# Fitting a minibinder to a Thermofilum pendens protein

The target surface in question combines a helical face with neighbouring strands and loops, and mixes hydrophobic side chains with charged ones. It belongs to the uncharacterized 18.7 kDa protein in the ribosomal RNA operon of Thermofilum pendens.

Target sequence: MGEGREGYEILLDCFLKALPSEVVAGAVKRGSVVYFRVVHGKAVLMSRKIAVVGRVQGVVHGDKFTDIVLGDGNGTVTVRFWSEKKGLLEDKGLAEGSTAKVLGVLRESREGTVYVTPIAVQSVPDGYLEEFTARIREDRDFLATFIEKQRSTVDAEEAKPPIGRDFSEKR

Starting minibinder, 64 residues: QSEAERLGYEELEVELPYNEDDPEEEELFYRLAESLDVSLEELEDLNLDDPSSNFEFVFWIRPL

Nothing here is measured in a lab: the structures and outcomes are all computed. Each variant adds script-chosen substitutions to the current lead, the best design so far, and is compared with it. The starting design has no reliable placement on the target, so its contacts are unknown.

## The binder's strands and second helix

Q: Does L12I+E15R, in the binder's first strand, improve predicted binding, or is it a liability?

A: Neither; it is predicted to be neutral. Reshaping one hydrophobic side chain and reversing a charge leave the placement uncertain, and the starting design stays the lead.

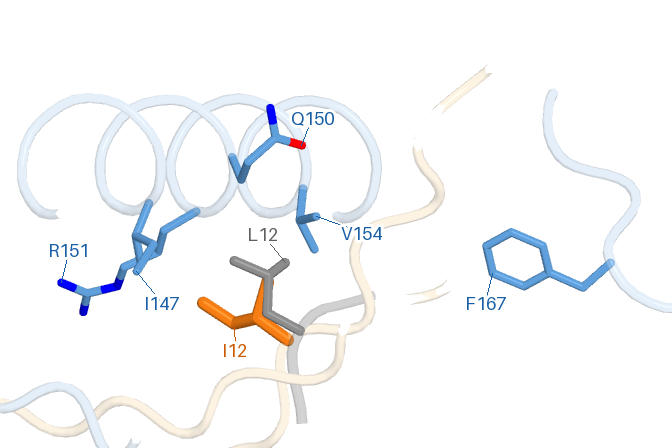
L12I near target I147, Q150, R151 and V154, with the old side chain gray, the new one orange and target residues blue. Throughout, dashed lines are the polar contacts of just the one model drawn; only those that persist from model to model count as bonds in the text.

Q: Y9M+V14R+L32M alters a binder loop, strand 1 and helix 2. Would it be expected to raise or lower binding?

A: Lower it, most likely. Neither design docks convincingly, so contacts cannot explain the drop.

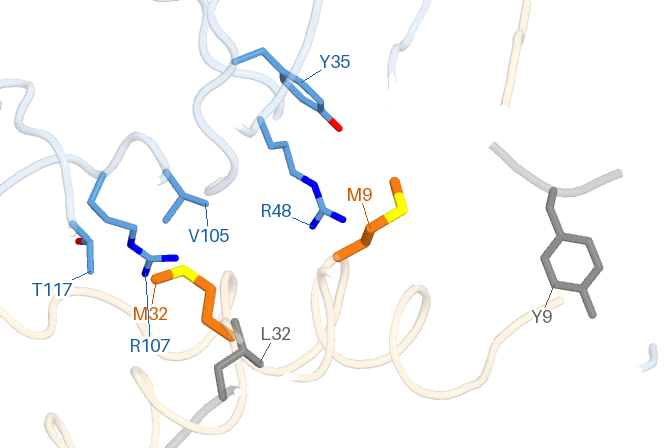
Y9M and L32M, with the old binder laid onto the new pose, near target Y35, R48, V105, R107 and T117.

Q: Would L32M+W60Y+I61K, in binder helix 2 and strand 2, help or hurt the modelled interaction?

A: Neither, really. Even with a hydrophobic isoleucine traded for a charged lysine, the prediction is about the same and the placement unresolved.

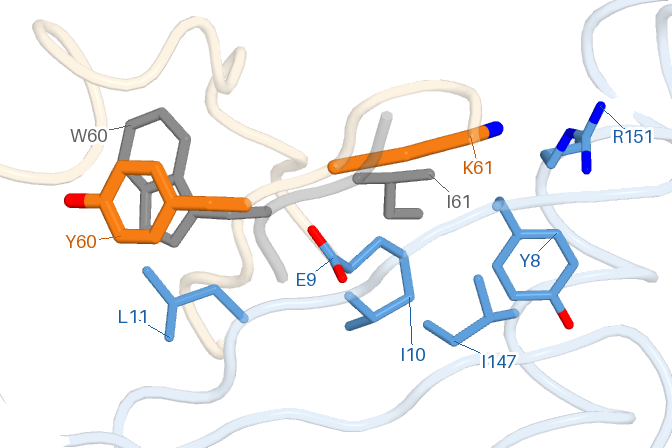
W60Y and I61K beside target Y8, E9, I10, L11, I147 and R151.

Q: E10Q+E34Q removes negative charges from binder strand 1 and helix 2. Does it cost any predicted binding?

A: No cost; the prediction holds. The binder still has no settled position, and the lead is unchanged.

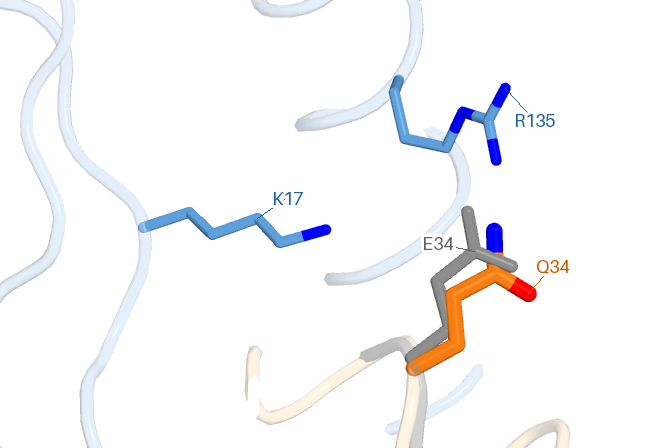
E34Q with target K17 and R135.

Q: F59V swaps a ring in binder strand 2 for a small branched side chain. Is it a predicted improvement or a liability?

A: Neither, so F59 stays. Without a dependable complex, a tie says little about what this position needs.

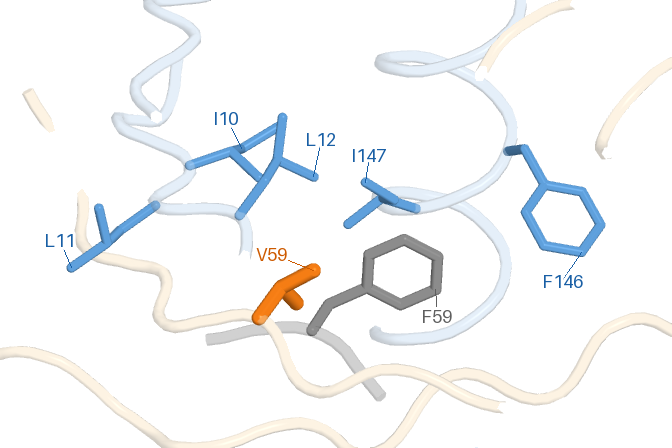
F59V near target I10, L11, L12, F146 and I147.

## The end of helix 2 and the adjoining loop

Q: D37E+V38E+E42D changes the binder's loop after helix 2, plus one residue in helix 3. Should we expect it to raise or lower binding?

A: Raise it, most likely, and this variant becomes the current lead. The binder now has a credible position, yet none of the three new residues touches the target consistently. A longer, more numerous set of acidic side chains might suit target K17 and K101, but the contacts do not establish that or single out a substitution.

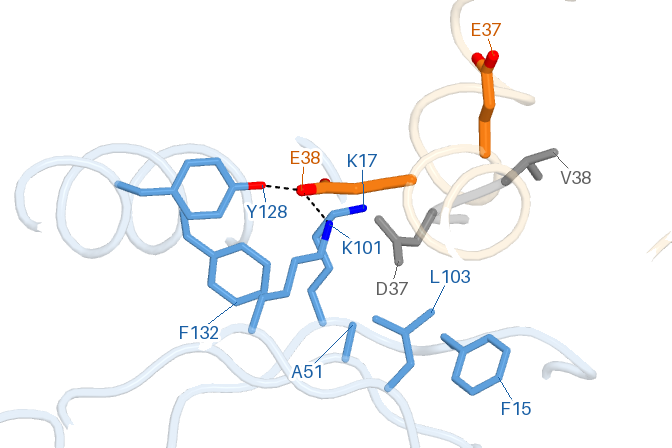
D37E and V38E with target F15, K17, A51, K101 and L103.

Q: In binder helix 2, S35 rests against target D139, F142 and L143 and makes a backbone hydrogen bond to target K17. Binder L36 touches target C14. Would S35A+L36M help or hurt?

A: Help, the prediction says, and both are carried forward. A35 keeps the serine's contacts, while M36 stays on target C14 and adds a backbone-to-backbone hydrogen bond with target F15. Alanine plausibly suits this largely hydrophobic spot because it has no hydroxyl to bury, though either substitution could be responsible.

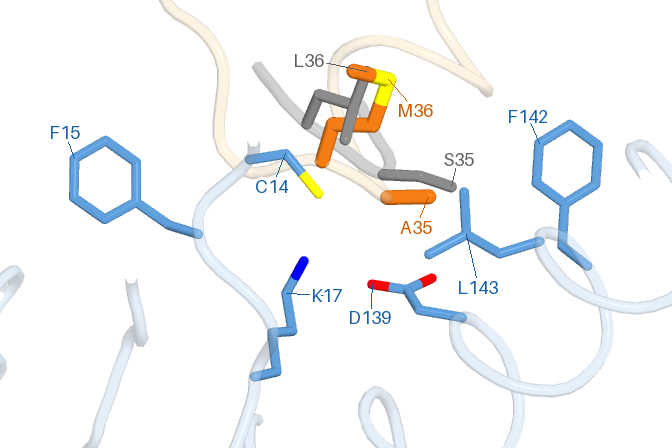
S35A and L36M among target C14, F15, K17, D139, F142 and L143.

Q: Binder E34, also in helix 2, makes a backbone hydrogen bond to target K17. Does E34Q alone cost anything?

A: No cost; predicted binding holds, and the lead stays. Glutamine keeps that bond, which needs no charge. The binder shifts, with its L12 moving from target V154 to I147 and its L16 leaving target F146, for no net benefit.

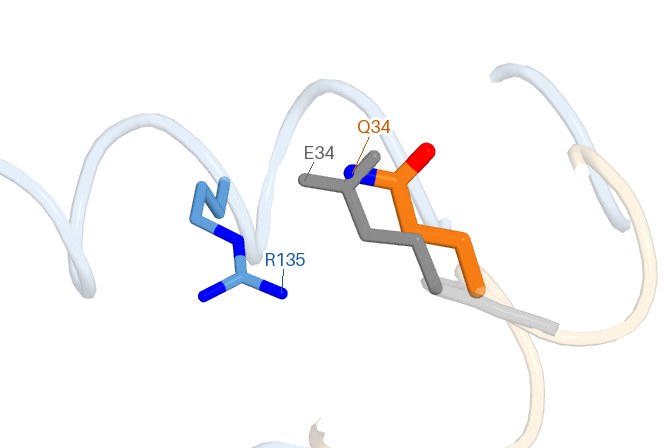
E34Q beside target R135.

## The strands and the N-terminal segment

Q: Binder L12, in strand 1, lies against target R151 and V154. Binder F59, in strand 2, sits on target L12, F146 and I147. Does L12N+F59W improve binding, or is it a liability?

A: Neither; it is computed to be neutral and is not kept. N12 only grazes target R151, while W59 meets target I10, I147 and Q150. New contacts elsewhere, including a salt bridge from binder E10 to target R151, may offset the lost packing.

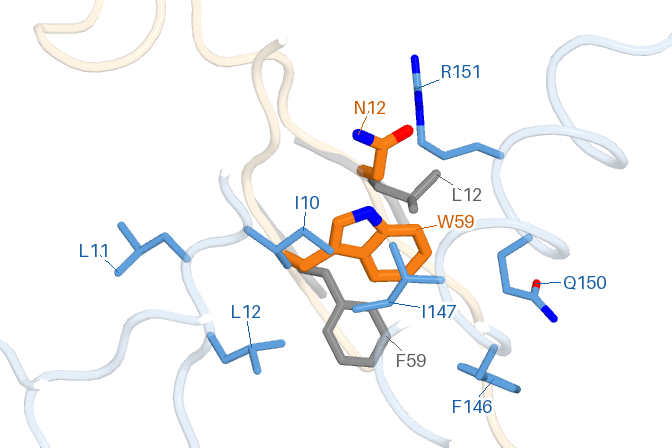
L12N and F59W with target I10, F146, I147, Q150 and R151.

Q: Binder E11, in strand 1, just brushes target R171. Relative to the current lead, would E11P be expected to raise or lower binding?

A: Raise it slightly, most likely, enough to make it the lead. P11 has no lasting target contact, and the binder loses A35's bond to target K17 and W60's packing on target L11. The contacts do not explain the gain, although proline might help by restricting the backbone.

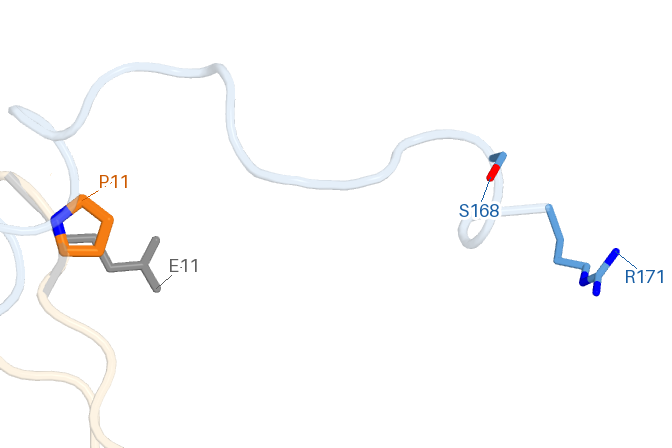
E11P near target S168 and R171.

Q: Binder loop residue Y9 leans on target E9 and L11 and hydrogen-bonds to that glutamate. Binder D45, in helix 3, has no regular target partner. Would Y9F+D45R help or hurt?

A: Help, by prediction, and the pair joins the lead. F9 gives up the hydrogen bond but nestles against target E9, I10, L11 and M46. Binder L7 now reaches target R30 and Y35, and binder W60 regains target L11. Dropping the hydroxyl may let the ring settle onto hydrophobic surface. R45 stays off the interface, but its charge reversal could also contribute.

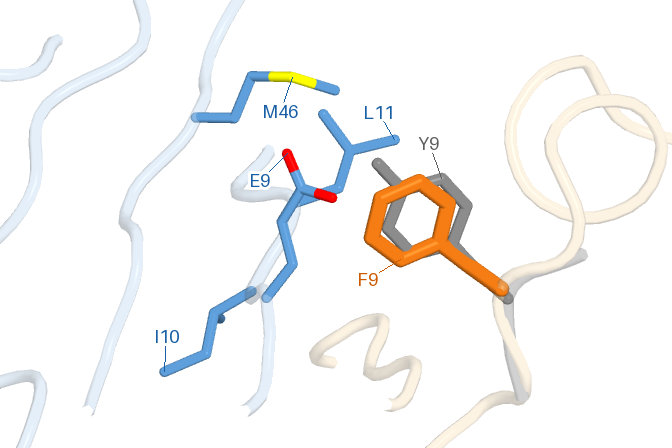
Y9F against target E9, I10, L11 and M46.

Q: Binder E3, in helix 1, skims target V33 and Y35, while binder F59 covers target L12, F146 and I147. Does E3F+F59Y cost anything?

A: Yes, a great deal of predicted binding is lost, along with any reliable placement. Tryptophan is tolerated at 59 alongside L12N, so a hydroxyl in a hydrophobic site is a likelier problem than bulk. E3F could also be to blame.

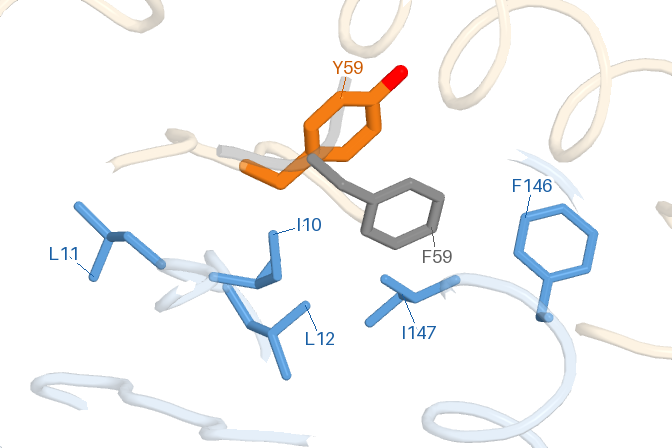
F59Y with target I10, L11, L12, F146 and I147.

Q: E3M+L12W changes the same lightly engaged E3, plus binder L12, which now contacts target Q150, R151 and V154. Is it an improvement or a liability?

A: A large predicted liability, leaving no trustworthy complex. Tryptophan may be too big for a site that accepts leucine and, alongside F59W, asparagine. However, this variant and the previous one both make position 3 hydrophobic, so they may share a cause.

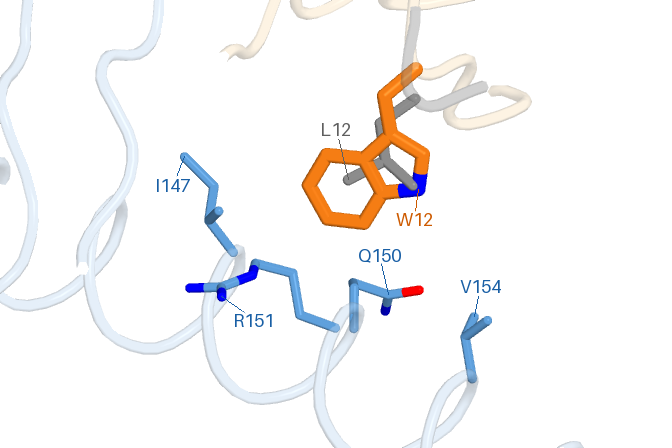
L12W near target I147, Q150, R151 and V154.

## Helix 2 and the edges of the interface

Q: Binder E34 now has a salt bridge with target R135 besides its backbone bond to target K17. The binder's terminal L64 touches target G7, Y8, E9 and V44, while its E13, in strand 1, has no consistent contact. Would E13R+E34D+L64Q be expected to raise or lower binding?

A: Neither; predicted binding is about unchanged, and the lead stays. R13 remains unengaged, and the shorter D34 keeps the backbone bond but loses the salt bridge. Q64 retains most of leucine's packing and its backbone hydrogen bond with target G7, suggesting that side-chain identity matters little there.

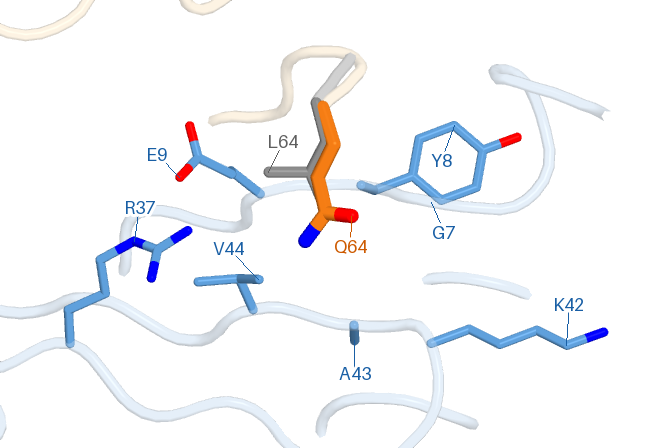
L64Q beside target G7, Y8, E9 and V44.

Q: Binder E15, in strand 1, makes no stable target contact, while binder E34 engages target K17 and R135. Would E15T+E34D help or hurt the modelled interaction?

A: Neither, really, and it is not kept. T15 finds no partner, D34 again loses the salt bridge, and binder M36 picks up target L143. Two ties without the bridge suggest that it is dispensable.

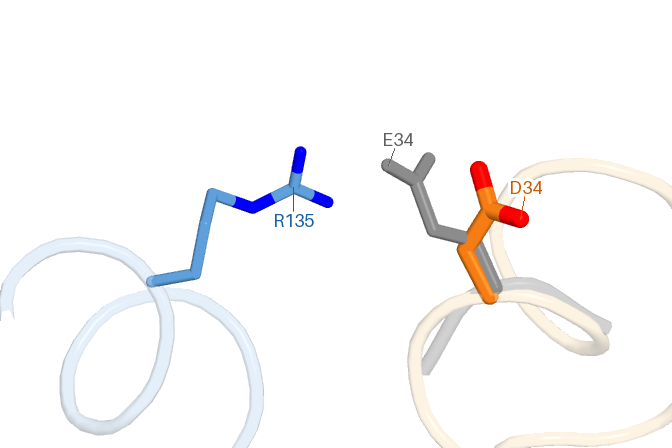
E34D with target R135.

Q: Binder L32, in helix 2, lies on target F142 and F146. Binder A35 fits against target D139, F142 and L143, and binder F59 against target L12, F146 and I147. Does L32I+A35S+F59I cost anything?

A: Yes, predicted binding falls sharply and the placement becomes uncertain. Serine at 35 allows docking in an earlier lead, so it is unlikely to be the whole explanation. Isoleucine branches close to the backbone and may fit poorly at 32 or 59, and three changes on one hydrophobic patch may compound.

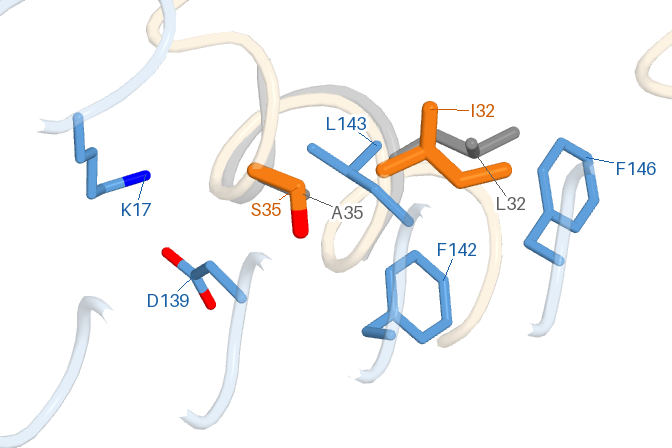
L32I and A35S with target K17, D139, F142, L143 and F146.

Q: Binder A35 faces target D139, F142 and L143. Binder loop residue E37 by now rests on target F15, K17 and A51 and forms salt bridges with target K17 and K101. Does A35H+E37S improve binding, or is it a liability?

A: It is a severe predicted liability. H35 keeps the packing and hydrogen-bonds to target D139, but loses alanine's backbone bond to target K17. S37 hardly reaches that lysine and forms neither salt bridge, though binder E38 pairs with target K17 instead. Lost charge pairing at 37 and crowding at 35 are both plausible causes.

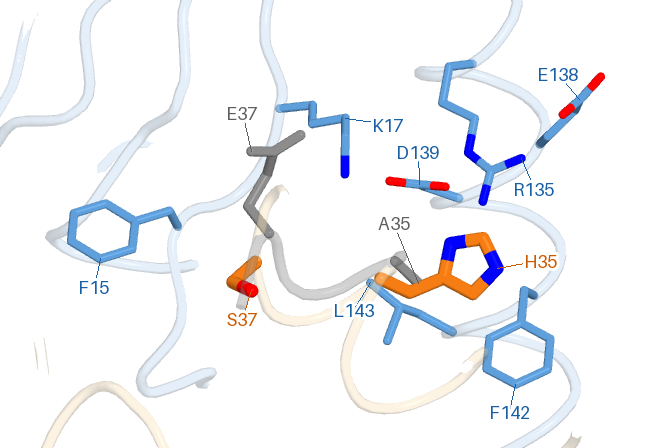
A35H and E37S among target F15, K17, D139, F142 and L143.

## What this target wants from a binder

The best design is the lead produced by Y9F+D45R, carrying Y9F+E11P+S35A+L36M+D37E+V38E+E42D+D45R in all. Its predicted binding is far better than the starting design's, with moderate confidence in the modelled interface.

Final sequence: QSEAERLGFEPLEVELPYNEDDPEEEELFYRLAEAMEESLEDLERLNLDDPSSNFEFVFWIRPL

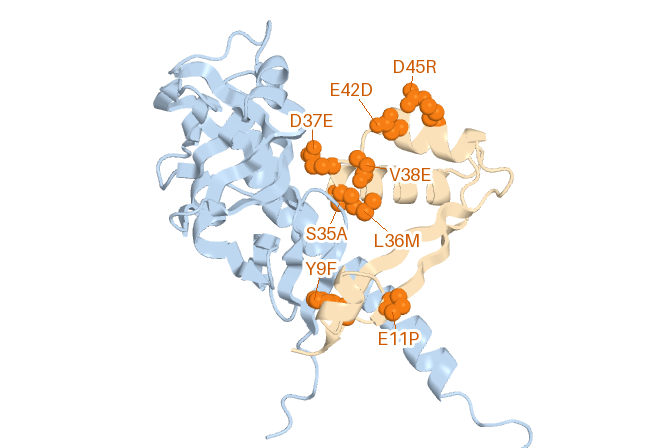
The whole final complex, with the target pale blue, the binder pale orange and side chains that differ from the start as orange spheres.

The predictions favor hydrophobic cover for target F142, L143, F146 and I147, supplied by binder L16, L28, L32, F59 and I61, with a small alanine at 35. Beside this patch, they favor binder M36 bonded to the backbone of target F15 and a glutamate at 37 that reaches target K17 and K101.

Along the target's N-terminal strand and loop, binder W60, R62 and L64 make backbone hydrogen bonds with target L11, E9 and G7. The favored design adds a nonpolar ring at binder position 9, over target I10, L11 and M46, and keeps a medium-sized leucine at 12.

Binder positions 13, 15, 34 and 64 appear tolerant of the substitutions tried. The predictions argue against combinations that put a hydrophobic residue at 3, tryptophan at 12, isoleucine at 32, a polar or bulky residue at 35, serine at 37, or tyrosine or isoleucine at 59. Each warning comes from a variant with several substitutions, so the individual culprits remain uncertain.